# Mutating a minibinder against an archaeal Lrp/AsnC regulator

The surface that the binder covered was mostly β-sheet, with exposed aromatic and aliphatic side chains, a loop on one side and a free strand edge on the other. It belonged to an Lrp/AsnC family transcriptional regulator from Candidatus Bathyarchaeota, possibly a single domain of that protein.

Target sequence: MNRSLVYLENIFANQPAIITATPSQGFLKPKRSAFVFITADSESSQDALEDLRKMSEVQEVYLAHGAYDIVAKVSGESLEHLRDDVLRKIRSLSGIKSTLTLTVI

Starting binder, 70 residues: GLSKEERIRRVFEKARRLIKKFAKPGDSESFSKEAVEKILKKLVKEAKEQGLKVFIDADDEELKKLIKNL

Backbone model:
Amino acid sequence: MNRSLVYLENIFANQPAIITATPSQGFLKPKRSAFVFITADSESSQDALEDLRKMSEVQEVYLAHGAYDIVAKVSGESLEHLRDDVLRKIRSLSGIKSTLTLTVI
Amino acid sequence: GLSKEERIRRVFEKARRLIKKFAKPGDSESFSKEAVEKILKKLVKEAKEQGLKVFIDADDEELKKLIKNL
Repeated sequence: MNRSLVYLENIFANQPAIITATPSQGFLKPKRSAFVFITADSESSQDALEDLRKMSEVQEVYLAHGAYDIVAKVSGESLEHLRDDVLRKIRSLSGIKSTLTLTVI
Repeated sequence: GLSKEERIRRVFEKARRLIKKFAKPGDSESFSKEAVEKILKKLVKEAKEQGLKVFIDADDEELKKLIKNL
């Protein structure tokens, strides 16, 4: 956990209605963004792309060629949400091999 | 002056343009590790010029080595 982010549990605990298992998470405007560079199994990259496009946190998706297969622009309520929820969801998708994430604050 | 949110948005717009340059099929140059390193270096430089902090996270050792040269 070297991401220089401050306390994560308190941020999520202070927004419990957003974390509920409902689409209502979409009523809060995204405040933080990141680019995620993704490698995927060659036979899974199209499925991974479609799964990414279904995620409300994924704003843009690009097919790439070379060292990375997909580049996604993601957004979330906080840097902690991006790291601990959004990136974890991405890494759990079938066929994802690795991620490199860049953000600024 | 520009707000912090606008400065962040400008860095992301630059990142998007750089990524699009390499994301189109049929380009003469693929999205190599060297190309990604150049993009990251340019974005780190731009962010520092805008008074912003940059955070880069990687989940494997090859990517971590790439980050060490930034």

Initially, the binder's first helix lay across target F35, F37 and V71, its second helix met Y68, L100 and L102, and its strand paired with the target's C-terminal strand. All structures and effects on binding were computed, and none was measured. Each design was compared with the baseline, the best sequence up to that point. Mutations always refer to the binder.

## 1. K20E+S30Q

With K20E+S30Q, predicted affinity decreased. Position 20, in the first helix, kept its contact with target Y62 despite the charge reversal, while loop residue Q30 rested against target H65, which serine had only grazed. Elsewhere, binder L40 lost target L100 and binder L52 lost target V104. The added loop contact may not have offset these hydrophobic losses.

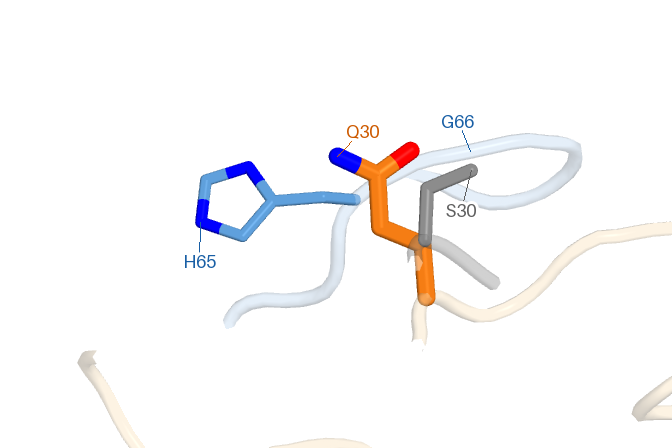
S30Q beside target H65 and G66, with the old side chain gray, the new one orange and target residues blue. Throughout, dashed lines are the polar contacts of just the one model drawn; only those that persist from model to model count as bonds in the text.

## 2. F12L+D57Y

Predicted affinity was essentially unchanged by F12L+D57Y. In the first helix, leucine retained target S33, F35 and V104 but lost A34. On the strand, tyrosine gave up aspartate's salt bridges to target R3 and R91, instead touching S4 and L87 and hydrogen bonding to R91. Its backbone bond to target T101 survived. The new contacts may have compensated for the lost charge pairs, and the baseline was retained.

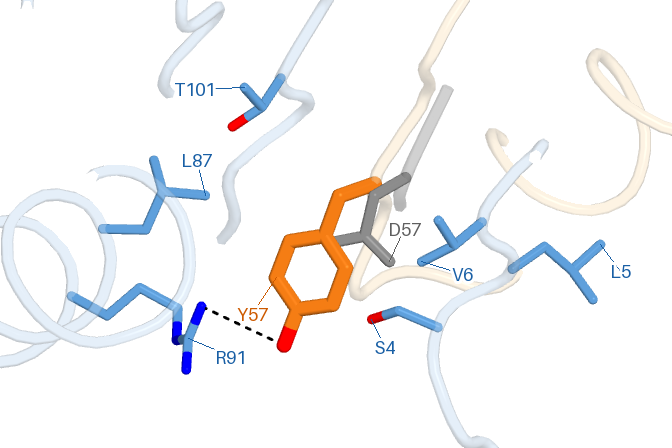
D57Y near target S4, L87, R91 and T101, with the old binder superimposed on the new pose.

## 3. I8F+F12M

I8F+F12M left predicted affinity about level. Both sites lay in the first helix. F8 engaged target S33 and V104, exactly the residues that position 12 relinquished, while M12 touched A34, F35 and T103. The binder shifted, apparently sharing out coverage of the same patch differently, and neither mutation was kept.

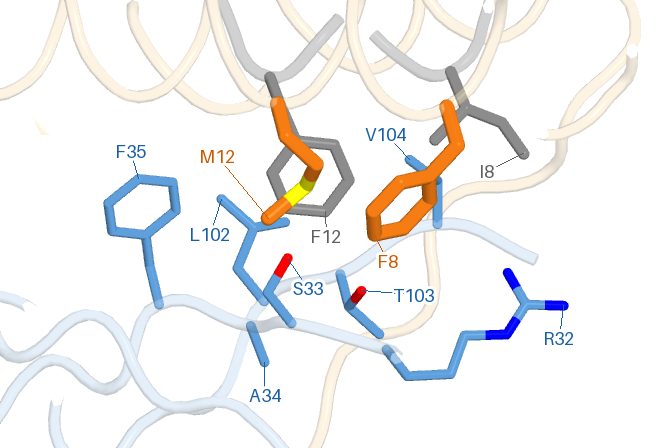
I8F and F12M beside target S33, A34, F35, T103 and V104.

## 4. F31K+L40R

A large decrease in predicted affinity followed F31K+L40R. The binder could no longer be placed reliably. In the baseline, loop residue F31 had covered target F37, A64 and V71, and L40 in the second helix had met target L100 and L102. Both mutations put a positive charge where nonpolar surfaces had met, a plausible cause, although their separate costs were unknown.

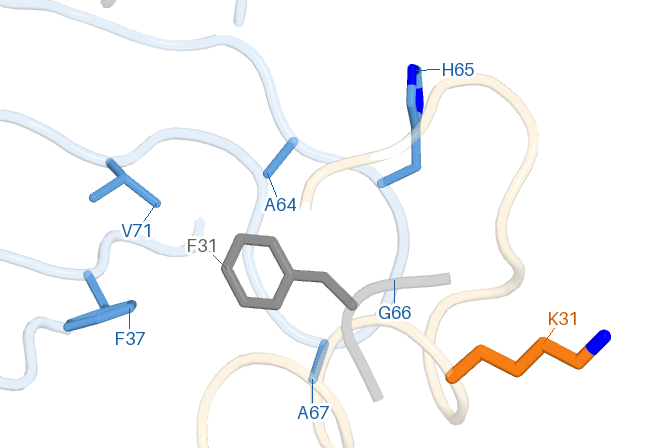
F31K near target F37, A64 and V71, with the variant superimposed on the earlier pose.

## 5. A15S+L52F

A15S+L52F decreased predicted affinity. S15 in the first helix still touched target F35, and F52, just before the strand, still touched target V104 and I105. However, the binder moved, bringing its K4 near the like-charged target R32. A hydroxyl against an aromatic face, or extra bulk at position 52, may have fitted less well.

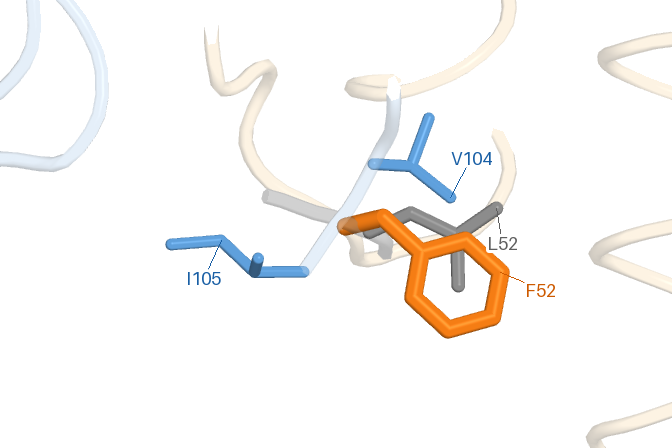
L52F beside target V104 and I105, with the old binder superimposed on the new pose.

## 6. L40M+L52I

Predicted affinity fell sharply with L40M+L52I. No dependable binding arrangement emerged. The original leucines had contacted target L100 and L102, and V104 and I105, respectively. Since both replacements were hydrophobic, shape may have mattered: methionine is longer and more flexible, and isoleucine branches closer to the backbone.

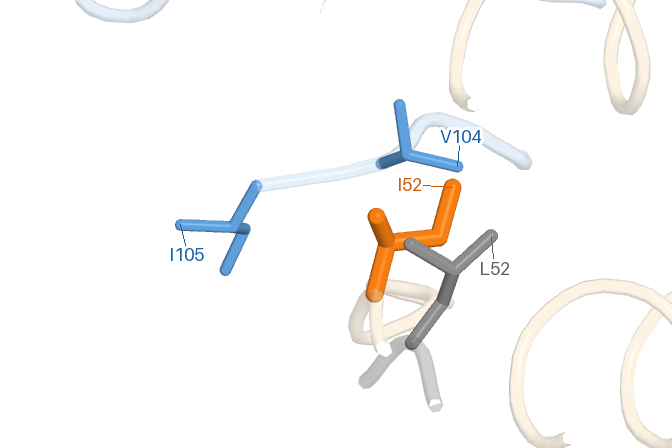
L52I beside target V104 and I105.

## 7. F55L+A58L

The strand mutations F55L+A58L lowered predicted affinity. L55 preserved the backbone bond to target T103 and the contacts with T103 and I105. L58 found no stable partner, whereas alanine had brushed target T99 and L100. Neighboring binder D59 lost its backbone-to-backbone bond with target T99, suggesting that the end of the strand pairing had loosened.

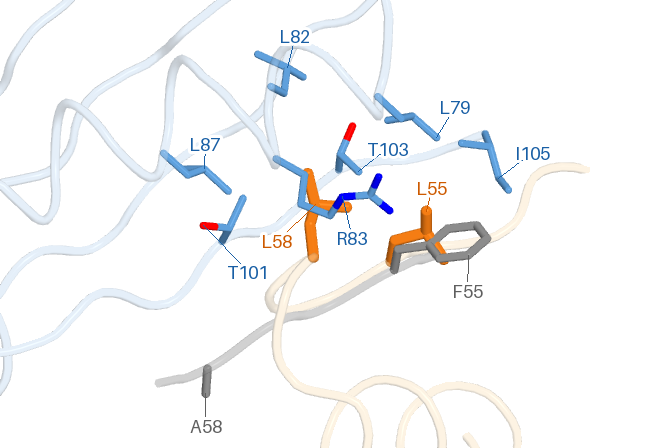
F55L and A58L with target L79, R83, L87, T101, T103 and I105.

## 8. F12W+D57E

With F12W+D57E, predicted affinity increased. Tryptophan kept phenylalanine's contacts with target S33, A34, F35 and V104 and extended to K73, L102 and T103. Glutamate lost target R3 but maintained the R91 salt bridge and the T101 backbone bond. The larger ring's wider coverage of the sheet was a likely contributor, though it was not tested alone. Both mutations entered the baseline.

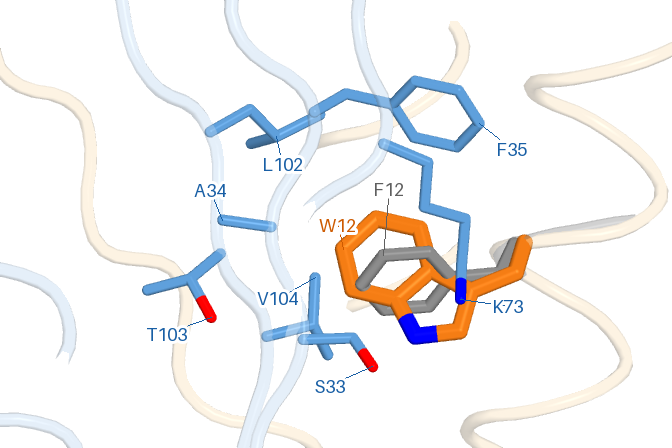
F12W among target S33, F35, K73, L102 and V104, with the old binder superimposed on the new pose.

## 9. R16D+F31V

R16D+F31V produced a steep decrease in predicted affinity. In the first helix, R16 had formed a salt bridge with target E60, and aspartate now set a negative charge beside that acid. V31 kept its backbone bonds to target H65 and A67 but lost the ring's contacts with F37, A64, Y68 and V71. Repulsion and lost hydrophobic coverage could both have contributed.

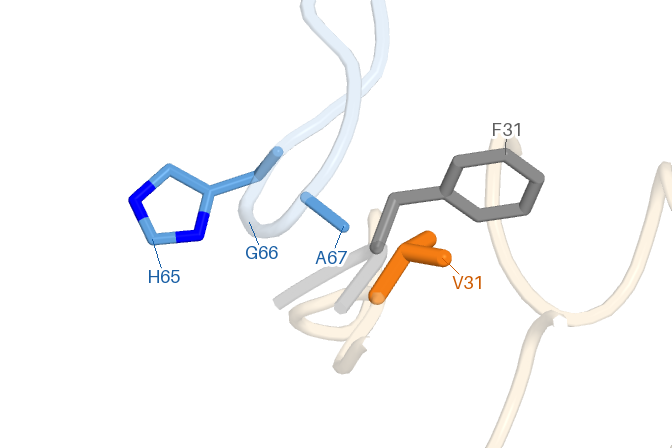
F31V beside target H65, G66 and A67, with the old binder superimposed on the new pose.

## 10. R16I+I39V

Predicted affinity increased with R16I+I39V. Isoleucine gave up the salt bridge to target E60, escaped arginine's proximity to the positive K73, and settled against Y62. V39 in the second helix only brushed target A67, where isoleucine had lacked a steady partner.

The binder also repositioned. Its I8 and V11 reached target F35, its K4 hydrogen bonded to the backbone of target I105, and its W12 left target S33, A34 and L102. A nonpolar residue at position 16 may have allowed the helix to seat better. Both mutations were carried forward.

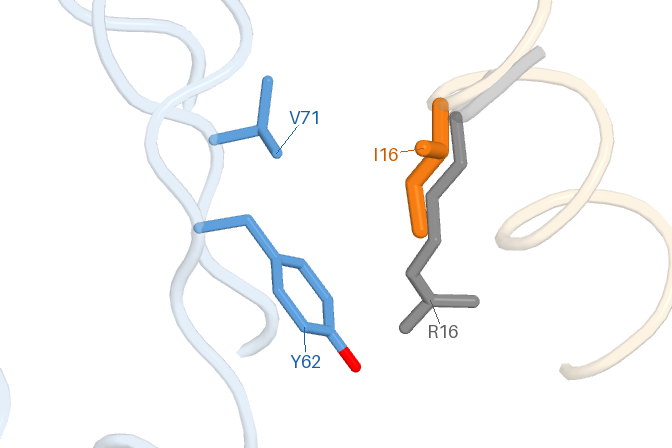
R16I beside target Y62 and V71, with the old binder superimposed on the new pose.

## 11. I19V+F55L

For I19V+F55L, the decrease in predicted affinity was large. In the first helix, the shorter valine kept target F37 and V71 but lost Y68 and A67, including the backbone bond to A67. L55 stayed bonded to target T103 but exchanged I105 for L79, and binder V54 lost target V104. Both sides of the interface therefore appeared to have been disturbed.

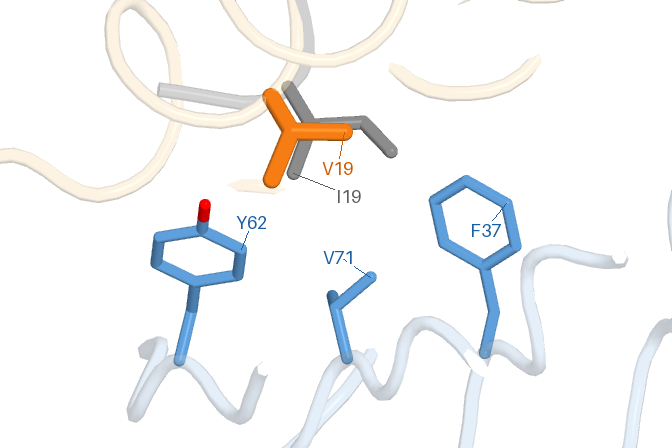
I19V near target F37, Y62 and V71, with the old binder superimposed on the new pose.

## 12. E5M+L40N

E5M+L40N greatly decreased predicted affinity. The modelled complex became too uncertain to assign contacts. E5, early in the first helix, had made no lasting target contact, whereas L40 had rested on target L100. A polar amide in this hydrophobic position was thus the likelier culprit, although an effect of M5 could not be excluded.

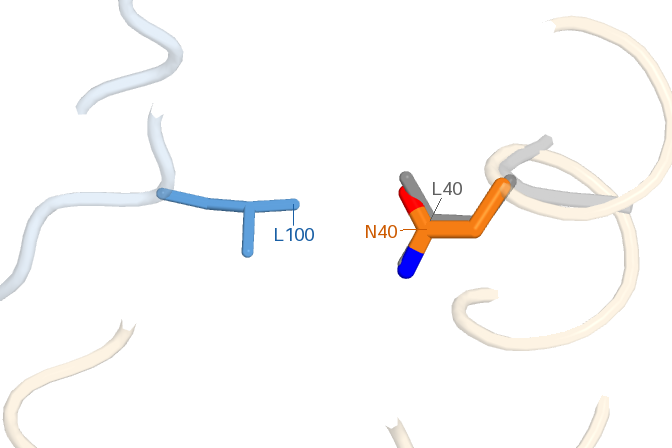
L40N near target L100, with the variant superimposed on the earlier pose.

## 13. V54L+E57R

Predicted affinity dropped substantially with V54L+E57R. These strand mutations left the binder without a well-defined placement. V54 had contacted target L102 and V104, and E57 had by now paired with target R83. Arginine would be expected to repel that partner, while leucine is bulkier than valine and less inclined to form a strand.

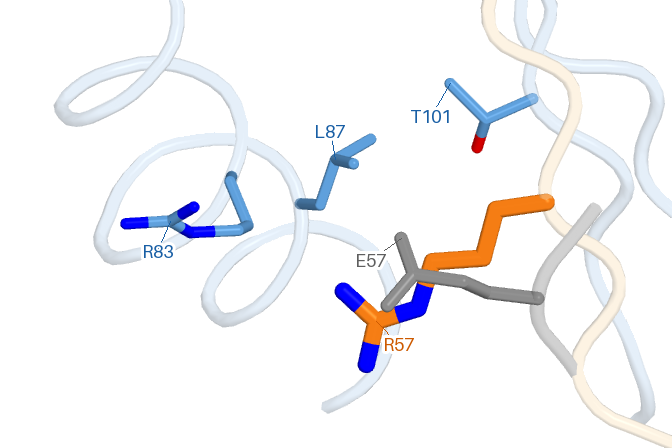
E57R near target R83, L87 and T101.

## 14. F22L+F55Y

F22L+F55Y caused a large decrease in predicted affinity. Loop position 22 lost its backbone bond to target A67. Y55 kept its bond to target T103 and touched L79 as well, but the binder shifted, pulling its I8 and V11 off target F35. Since F22 had bonded through its backbone, its ring may have helped indirectly by shaping the loop.

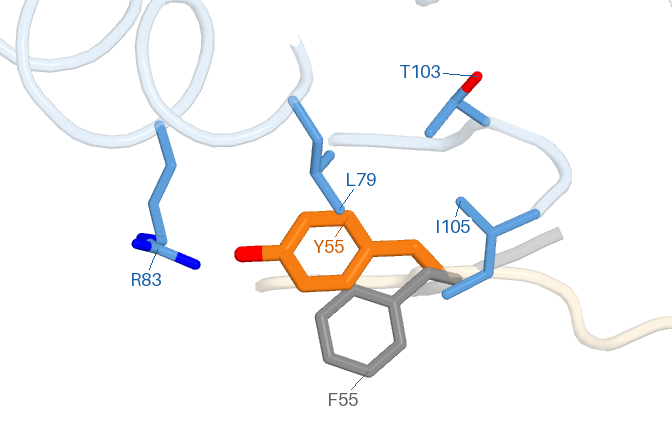
F55Y among target L79, R83, T103 and I105.

## 15. V11M+I16F

With V11M+I16F, predicted affinity decreased strongly. No trustworthy arrangement of the complex remained. V11 and I16 had lain against target F35 and Y62, respectively. Enlarging both at once may have crowded the space between the first helix and the sheet.

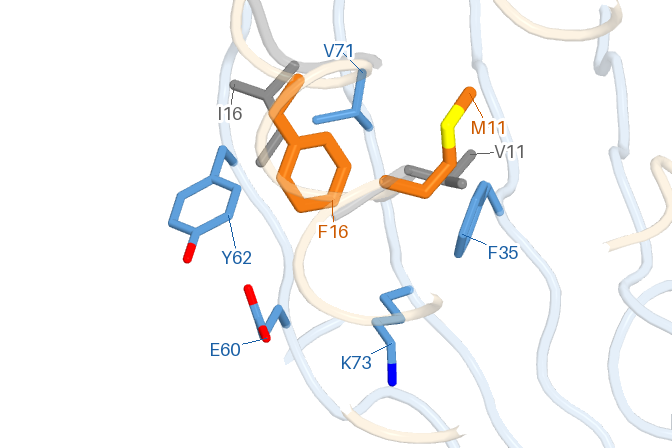
V11M and I16F near target F35, Y62 and V71, with the variant superimposed on the earlier pose.

## 16. F22V+D59P

A sharp decrease in predicted affinity accompanied F22V+D59P. V22 only skimmed target G66 and A67, without the former backbone bond. D59, just beyond the strand, had hydrogen bonded to both the backbone and side chain of target T99. Proline, which has neither a backbone NH nor a polar side chain, touched only target L100. The binder moved, plausibly because two anchors had been released.

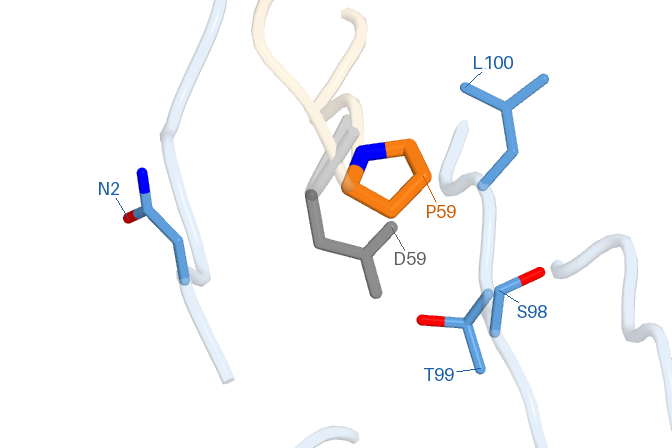
D59P near target S98, T99 and L100, with the old binder superimposed on the new pose.

## 17. I19M+L52I

I19M+L52I reduced predicted affinity by a wide margin. M19 retained target Y68 and V71 but lost F37 and the backbone bond to A67. I52 still touched target V104, yet the binder shifted and its E29 lost a hydrogen bond to target S42. Methionine, like valine, did not reproduce isoleucine's contacts, although L52I may have shared the responsibility.

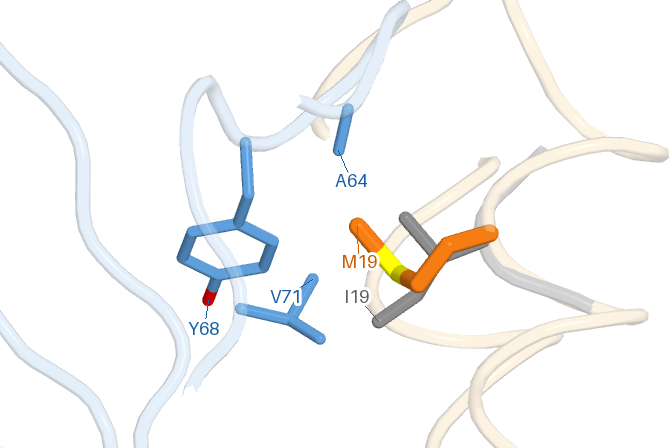
I19M near target A64, Y68 and V71, with the old binder superimposed on the new pose.

## 18. L52I+F55R

Predicted affinity decreased steeply with L52I+F55R. I52 kept target V104, and R55 kept I105 and the T103 backbone bond, but the new positive charge lay near target R83. The binder moved, and its I19 lost target A67. Repulsion was a reasonable explanation, though every design containing L52I had fared poorly.

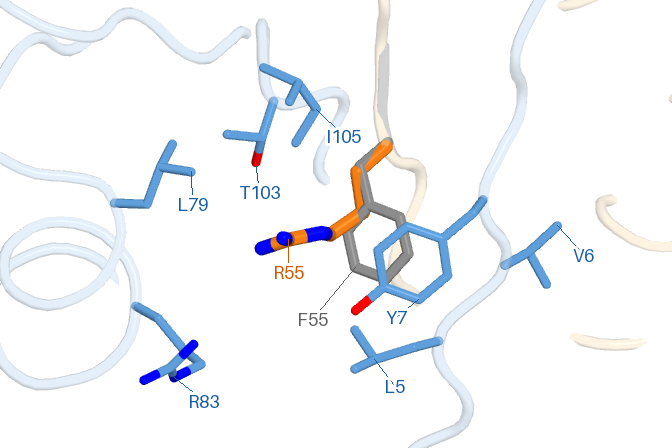
F55R near target L79, R83, T103 and I105, with the old binder superimposed on the new pose.

## The resulting binder

Design 10 was the best overall, carrying F12W+R16I+I39V+D57E. Its predicted affinity was far higher than that of the starting binder, and its interface was modelled with confidence.

Final sequence: GLSKEERIRRVWEKAIRLIKKFAKPGDSESFSKEAVEKVLKKLVKEAKEQGLKVFIEADDEELKKLIKNL

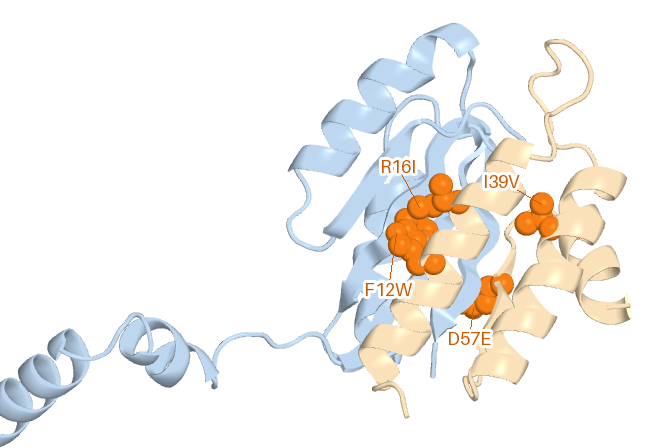
The final complex, with the target pale blue, the binder pale orange and side chains that differ from the start as orange spheres.

## What the predictions favored

Because mutations came in pairs, preferences at single positions remained inferences. On the sheet face, the predictions favored a large aromatic at binder position 12, where tryptophan finally spanned target F35, Y62, V71 and K73 and hydrogen bonded to E60. Around it they favored compact hydrophobic residues: V11 on target F35, I16 on Y62, and I19 on F37, Y68 and V71.

Along the strand edge, they favored backbone pairing of binder K53, F55, E57 and D59 with target I105, T103, T101 and T99. Phenylalanine suited position 55, glutamate suited position 57 near target R83, and aspartate at 59 supplied hydrogen bonds to T99. Binder L40, L52 and V54 covered target L100, L102 and V104. The loop phenylalanines F22 and F31 also seemed worth preserving, although F31 made no direct target contact in the final model.

The predictions argued against positive charge near target R83, an acid at position 16, proline at 59, and enlarging positions 11 and 16 together. They also disfavored replacing I19, L40, L52 or F55, even with chemically similar residues.